Mutating a nanobody against a Gottesmanbacteria nuclease-domain protein

The target is the Phage-Barnase-EndoU-ColicinE5/D-RelE like nuclease 3 domain-containing protein from Candidatus Gottesmanbacteria.

Target sequence, possibly a single domain: MILKVDDYQKIPVILSKNTWYKKLLDPIFGHPEVKPFLPEIKETIINPQYIFRSIRDPRSKLFITVIKTEKFASYFLVVVIKYVKDDDSTTGYISTVMINRKLPKYSTKLWERKILT

Starting nanobody, numbered sequentially like the target: QVQLQESGGGLVQAGGSLRLSCAASGSISDRDWLTWYRQAPGKQREWVATMVSLNRKSYASSVEGRFTLSRDNAKNTVYLQMNSLKPEDTAVYYCNLLKVVDDYWGQGTQVTVSS

Predicted structure:
């Protein structure tokens, strides 16, 4: 287990070793650029700036925060969480993580946290 | 199984006010998300506002300062107070209740703002 943390609704969210090493950090088919951002992945689950519904899977949500890279660009760290309900319990599983330049165009927003200066 | 019923839509002149209601057939908990969306003809559904954990609210920039969310826990009802209405607010307004993974939608209420 790489990560287990409660989300903003106190639902436990898990990142497995298999997802991290075999899927996300795969150098050809994964998202190895997310490797240095494990702390930001955790913070995004706890206190997201945006939450969107996944267009691909109705049980998944996109948790998003702004991250800064180098001196010129802000990017979006996107944590995709699939929720599974079993009897009276619910658990979230991180299915993928990616870094995008833009917010999702076609997904439905659920939340936006106002950033004060 | 929860059912949602929107009400309070109608025709109003620009600058006017309306209050939308969303009544739930069951209790609303502090883990529930209550969201208003709207959809104008020929356009994609637009997020309007969300209430989370009873007292936390978020608004789209296009409505912030004009629209206010509130709730009445005794009646399991959420309200959207819409002030300073503009013709571009014309849409069918939908209430959504998200109980973790379970998703409930109302049938919608028409709001028409004439210039």
């Amino acid at each position: 287990m790489i990560l287990k943390v409660d989300d903003y609704q106190k639902i436990p969210v898990i990142l497995s070793k298999n997802t991290w090493y075999k899927k996300l950090l795969d150098p050809i088919f994964g998202h190895p650029e997310v490797k240095p951002f494990l702390p930001e992945i955790k913070e995004t689950i706890i206190n997201p700036q945006y939450i969107f519904r996944s267009i691909r899977d109705p049980r998944s949500k996109l948790f998003i925060t702004v991250i800064k890279t180098e001196k010129f660009a802000s990017y979006f760290l996107v944590v995709v969480i699939k929720y599974v309900k079993d009897d009276d319990s619910t658990t979230g599983y991180i299915s993928t993580v990616m870094i995008n330049r833009k917010l999702p165009k076609y997904s439905t927003k659920l939340w936006e946290r106002k950033i004060l200066t | 199984q929860v059912q949602l019923q929107e009400s309070g839509g109608g025709l109003v002149q620009a600058g006017g006010s309306l209050r939308l209601s969303c009544a739930a057939s069951g209790s609303i908990s502090d883990r529930d998300w209550l969201t208003w969306y709207r959809q104008a003809p020929g356009k994609q559904r637009e997020w309007v506002a969300t209430m989370v954990s009873l007292n936390r609210k978020s608004y789209a920039s296009s409505v912030e300062g004009r629209f206010t969310l509130s709730r009445d826990n005794a009646k399991n009802t959420v309200y959207l107070q819409m002030n300073s209405l503009k013709p571009e607010d014309t849409a069918v307004y939908y209430c959504n209740l998200l109980k973790v993974v379970d998703d409930y939608w109302g049938q919608g209420t028409q709001v028409t703002v004439s210039s």

All structures and binding effects here are computed rather than measured, and may be mistaken.

The first variant, R31Y+S58D, ranks far lower than the starting parent sequence. Binder R31 hydrogen-bonds to target Q9, while binder S58 rests against target W111 and bonds to the E112 backbone. The variant cannot be placed reliably on the target, and neither mutation can be blamed alone.

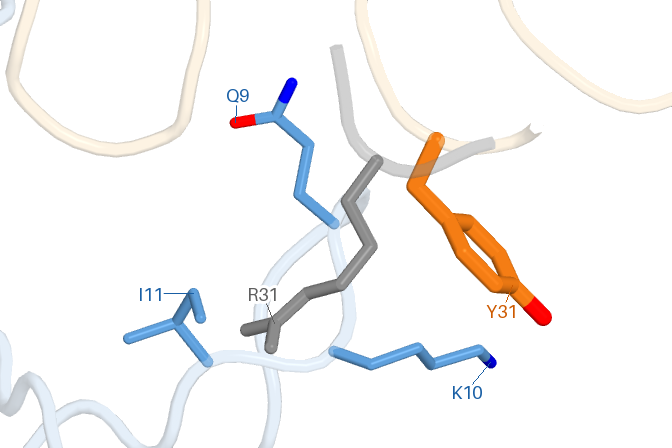
R31Y near target Q9, K10 and I11, with the old side chain gray, the new one orange and target residues blue. Throughout, dashed lines are the polar contacts of just the one model drawn; the text goes by what most predictions agree on, which may be fewer bonds.

With T50D, predicted affinity falls sharply. The threonine hydrogen-bonds to the backbone of target L110 and lies against W111. No dependable binding geometry emerges for the aspartate, but burying a charge beside these hydrophobic residues is probably costly.

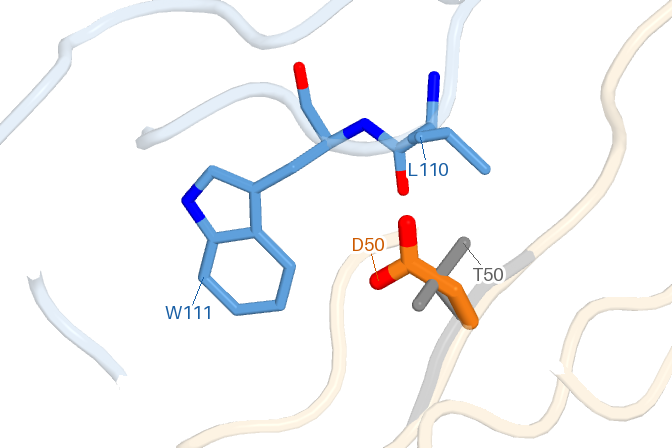
T50D, overlaid on the parent sequence's pose, beside target L110 and W111.

N96G is predicted to be severely damaging. The asparagine only grazes target R53, and the variant's placement is uncertain, so contacts do not explain the result. Glycine may loosen the base of the binder's CDR3 loop.

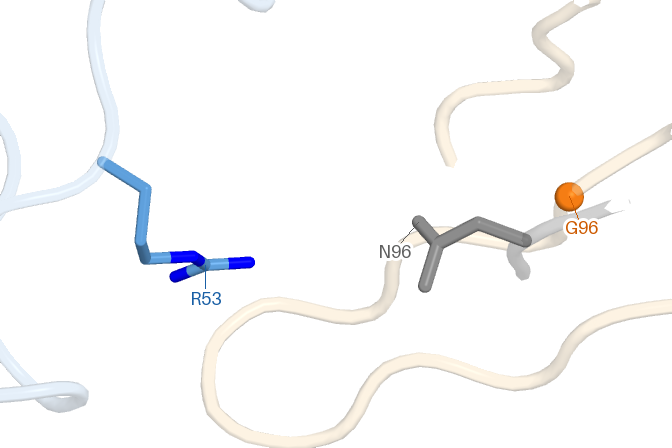
N96G near target R53.

L98D+D103Q comes out ahead in the prediction and becomes the parent sequence. Binder position 98 trades hydrophobic contact with target L110 for salt bridges to R53 and K61. Position 103 gives up its own bridge to target R53, but glutamine still hydrogen-bonds there. The negative charge seems better placed where it reaches both basic residues.

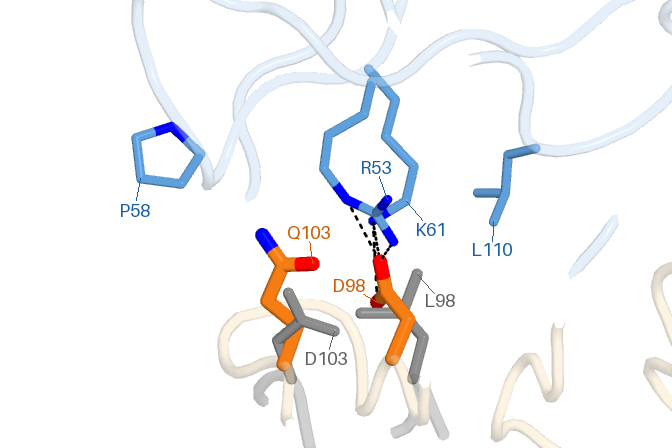
L98D+D103Q with target R53, P58, K61 and L110.

V101E is predicted to destabilize the complex greatly. Valine sits against target Y83 and K85, whereas glutamate merely brushes R59 and K85, and binder V100 loses target I11. Despite the nearby positive charges, this site appears to prefer nonpolar packing.

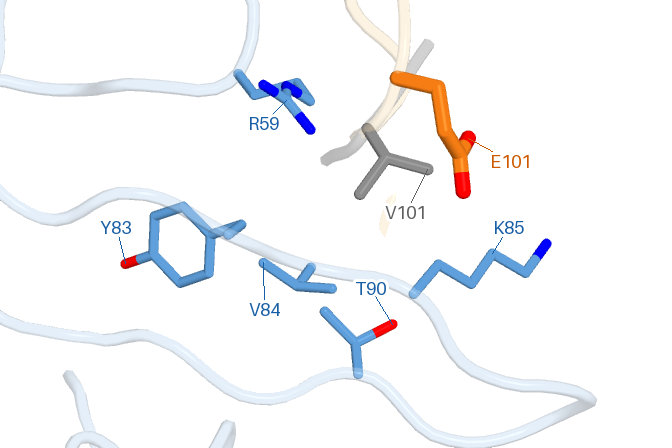
V101E among target R59, Y83, V84, K85 and T90.

Predicted affinity rises with R56E, which is carried forward. Arginine leans on target Y8 and bonds to its backbone; glutamate also hydrogen-bonds to Y8 and lies against target W111. Although binder W33 loses a hydrogen bond to target Q9, an acid may better suit a surface that includes target R113.

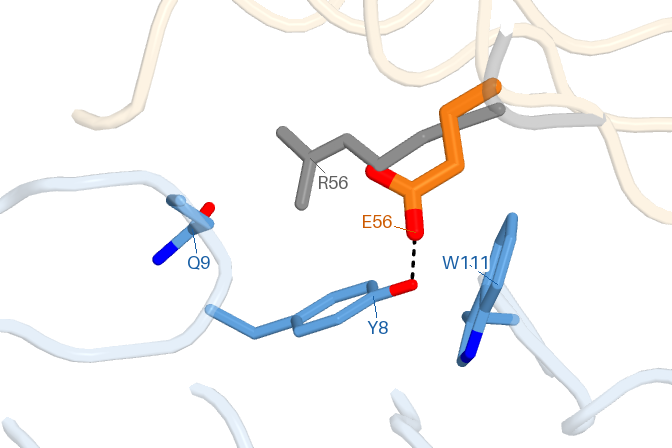
R56E with target Y8, Q9 and W111.

W33F+V52G+V101I ranks higher, and all three mutations are kept. The smaller residues at 33 and 52 give up packing against target W111, while binder S53 gains a hydrogen bond to the target Y8 backbone. Isoleucine adds target V84 and T90 to valine's contacts. Less crowding and wider nonpolar coverage could both contribute.

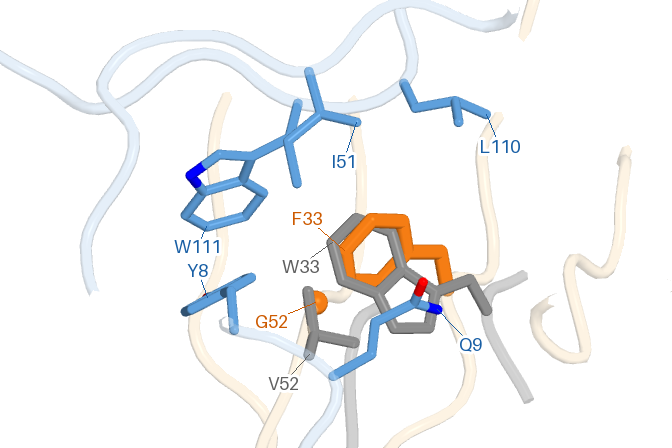
W33F+V52G with target Y8, Q9, I51, L110 and W111.

Y59H+D98K comes out far behind in the prediction, with no reliable binding arrangement. Binder Y59 has no lasting target contact, but D98 bonds to target Q9 and pairs with R53 and K61. Repulsion of the new lysine is a likely cause, though it is not tested alone.

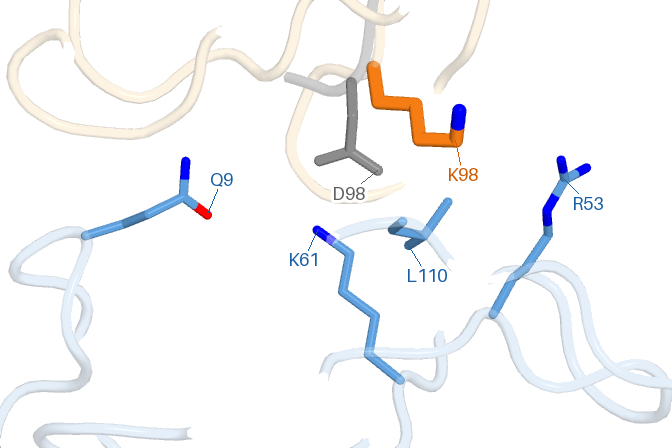
D98K near target Q9, R53, K61 and L110.

For F33P+D102T, predicted affinity falls steeply. Proline retains target Y8 and Q9 but loses I51 and L110, and binder S53 and E56 each lose an interaction with target Y8. Neither residue at 102 engages the target steadily. Proline may distort the backbone supporting these loops.

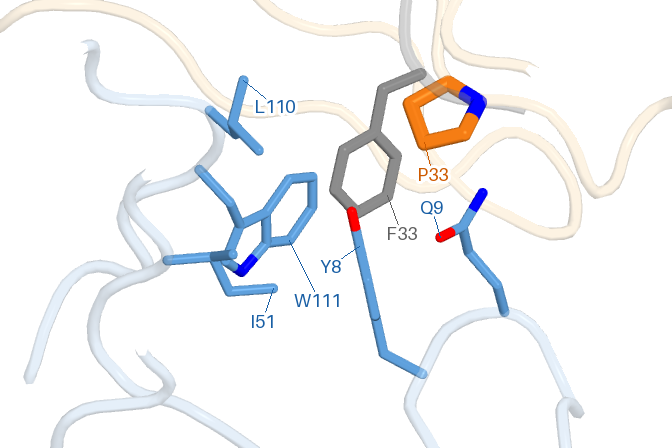
F33P with target Y8, Q9, I51, L110 and W111.

R31Y+D98E ranks lower. Tyrosine abandons arginine's contacts with target Q9 and K10. Glutamate preserves the salt bridges to target R53 and K61 but loses the hydrogen bond to Q9, and binder S53 loses contacts with target Y8. Charge pairing alone is apparently not enough.

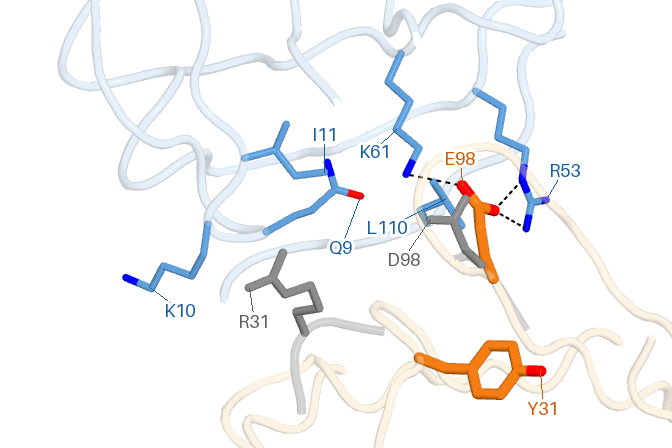
R31Y+D98E with target Q9, K10, I11, R53, K61 and L110.

T50V+D102E is predicted to be tolerated, ranking about level, so the parent sequence stays. Valine keeps contact with target W111 without the bond to the L110 backbone, while glutamate gains a salt bridge to target K85. Either threonine's shape matters more than its hydroxyl, or the two effects cancel.

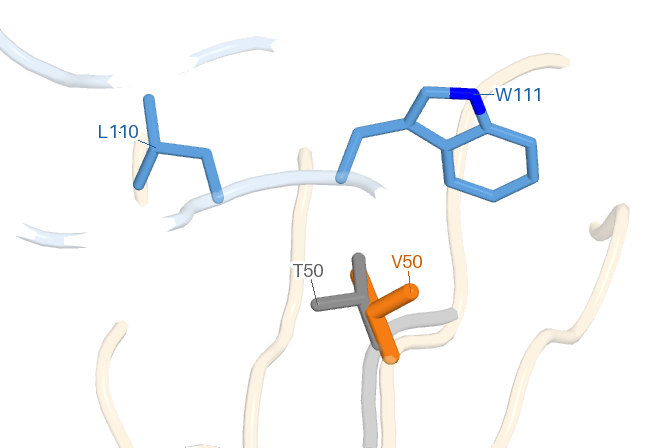
T50V beside target L110 and W111.

S58P+Y59W is predicted to be strongly damaging. Proline touches target W111 and E112 but lacks serine's hydrogen bond to the E112 backbone, while tryptophan reaches target K114. The lost bond, a constrained backbone or the added bulk could outweigh the new packing.

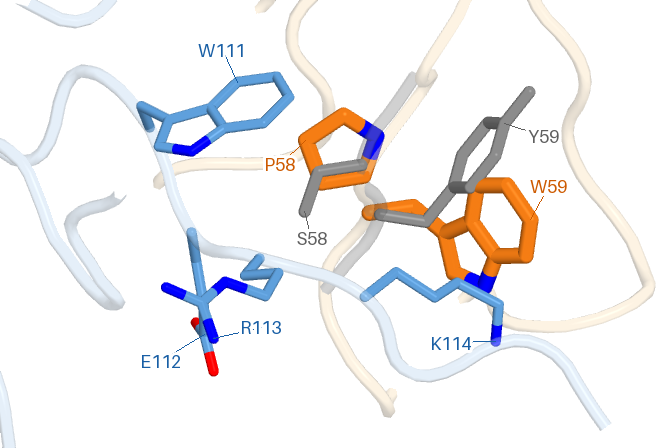
S58P+Y59W with target W111, E112, R113 and K114.

E56V+K57E+I101L comes out behind in the prediction. Valine forfeits the hydrogen bond to target Y8 and a salt bridge that binder E56 now makes with target R113. Position 57 stays peripheral, and leucine keeps isoleucine's partners while adding target R59. The polar losses at 56 are a plausible but unproven cause.

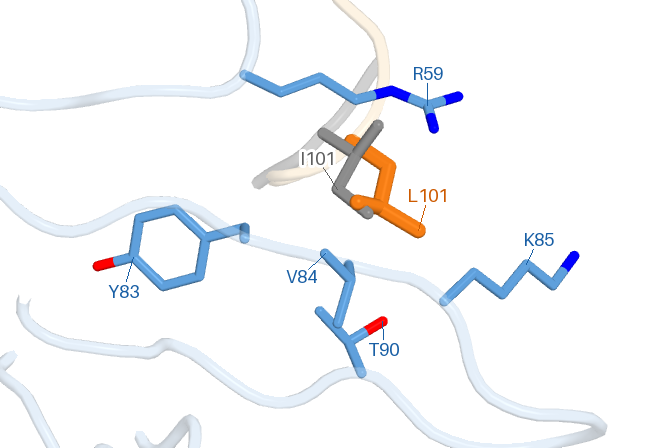
I101L among target R59, Y83, V84, K85 and T90.

L54F leaves predicted affinity essentially unchanged and is not kept. Phenylalanine settles against target K10, which leucine scarcely reaches. An extra contact need not improve a design.

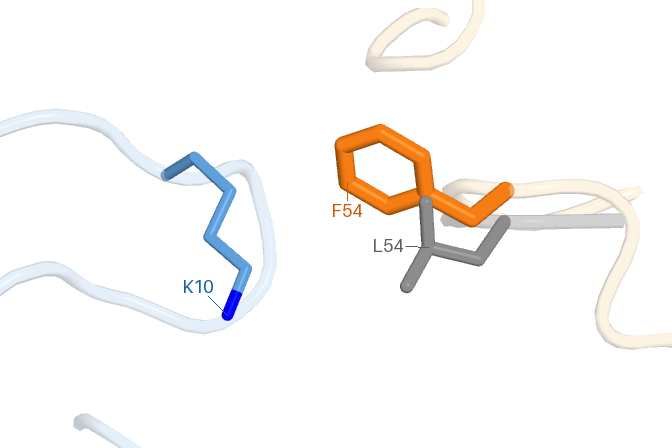
L54F beside target K10.

F33L+Y59V is predicted to stabilize the complex and becomes the parent sequence. Leucine keeps target Y8 and Q9 but releases I51 and L110, and valine only skims target K114. Although some contacts elsewhere disappear, new hydrogen bonds link binder T35, S53 and S61 to target L110, Y8 and K114, respectively, suggesting an indirect benefit. Proline at 33 sheds the same packing as leucine, so that loss alone is unlikely to explain the proline variant's result.

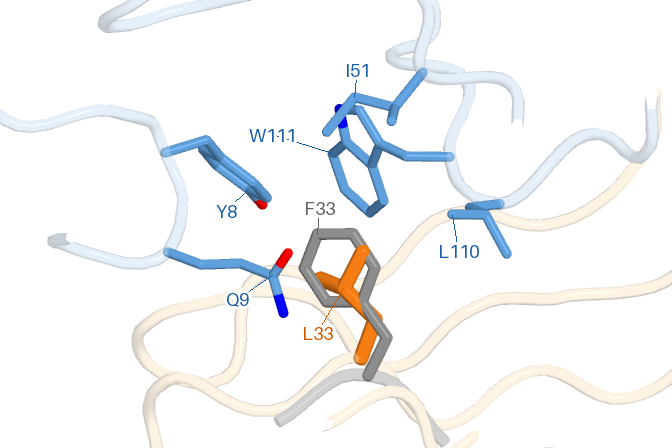
F33L with target Y8, Q9, I51, L110 and W111.

With S53G+D98G, predicted affinity falls a long way. Binder position 53 loses its hold on target Y8, and position 98 loses its hydrogen bonds to target Q9 and salt bridges to R53 and K61. The glycines probably remove two polar anchors while adding flexibility.

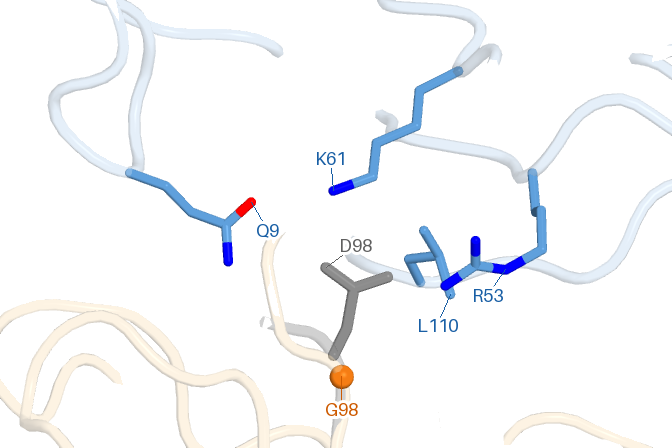
D98G near target Q9, R53, K61 and L110.

T50F+G52V ranks far lower. Phenylalanine still meets target W111, but binder positions 50 and 35 both lose their bonds to the target L110 backbone. Valine gains no firm contact, and binder S53 loses a bond to target Y8. The added bulk may push the surfaces out of alignment.

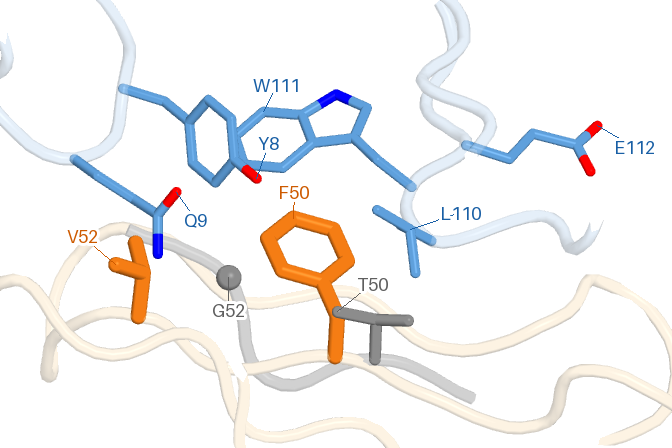
T50F+G52V with target Y8, Q9, L110, W111 and E112.

R31H+T50M is predicted to destabilize the complex severely. Histidine preserves arginine's contacts with target Q9 and K10. Methionine replaces the bond to the target L110 backbone with packing, and binder S61 loses its bond to target K114. Crowding at 50 would fit, although histidine may contribute.

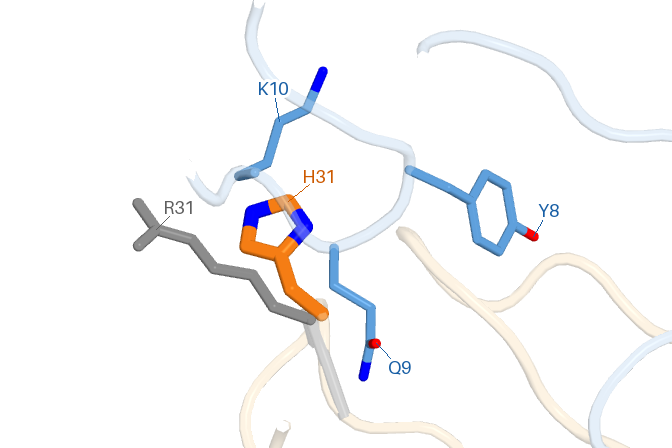
R31H near target Y8, Q9 and K10.

D32T+T35I comes out far behind in the prediction. Position 32 hardly meets target Q9 either way. Isoleucine touches target L110 but cannot replace threonine's hydrogen bond, and binder S53 separates from target Y8, suggesting that the disturbance spreads across the interface.

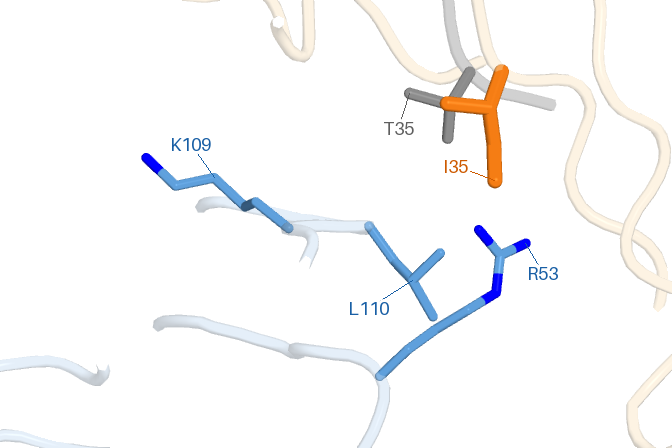
T35I near target R53, K109 and L110.

The best design carries W33L+V52G+R56E+Y59V+L98D+V101I+D103Q. It ranks far higher than the start, and its interface is predicted with confidence.

Its sequence: QVQLQESGGGLVQAGGSLRLSCAASGSISDRDLLTWYRQAPGKQREWVATMGSLNEKSVASSVEGRFTLSRDNAKNTVYLQMNSLKPEDTAVYYCNLDKVIDQYWGQGTQVTVSS

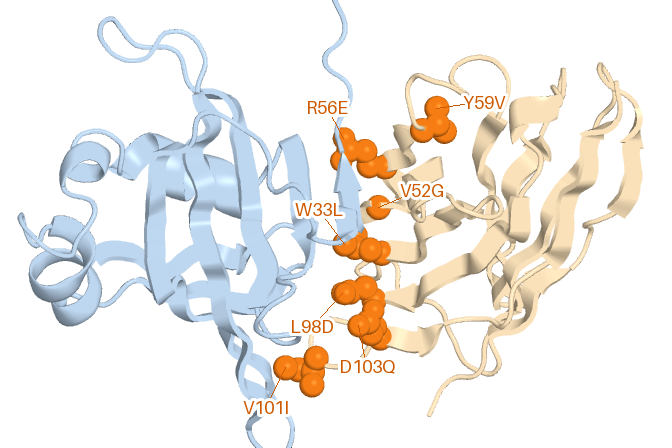
The final complex, with the target pale blue, the binder pale orange and side chains that differ from the start as orange spheres.

The predictions favor a binder with precisely placed acids: D98 against target R53, K61 and Q9, and E56 against target Y8 and R113. Neutral binder Q103 accompanies D98 at target R53. The target's Y83, V84, K85 and T90 patch instead favors a nonpolar residue such as isoleucine at 101, beside binder V100.

Along target T108 to E112, the favored design uses small hydroxyl-bearing binder residues, T35, T50 and S58, to bond to the backbone, with aromatic Y37 and W47 packing alongside. Around target Y8 and Q9, it keeps binder R31 and S53, with leucine at 33 and glycine at 52.

The predictions most directly disfavor aspartate at 50, glycine at 96 and glutamate at 101. Combined mutations also argue, less certainly, against bulk at 50, proline at 33 or 58, isoleucine at 35, and replacing binder R31, E56 or D98.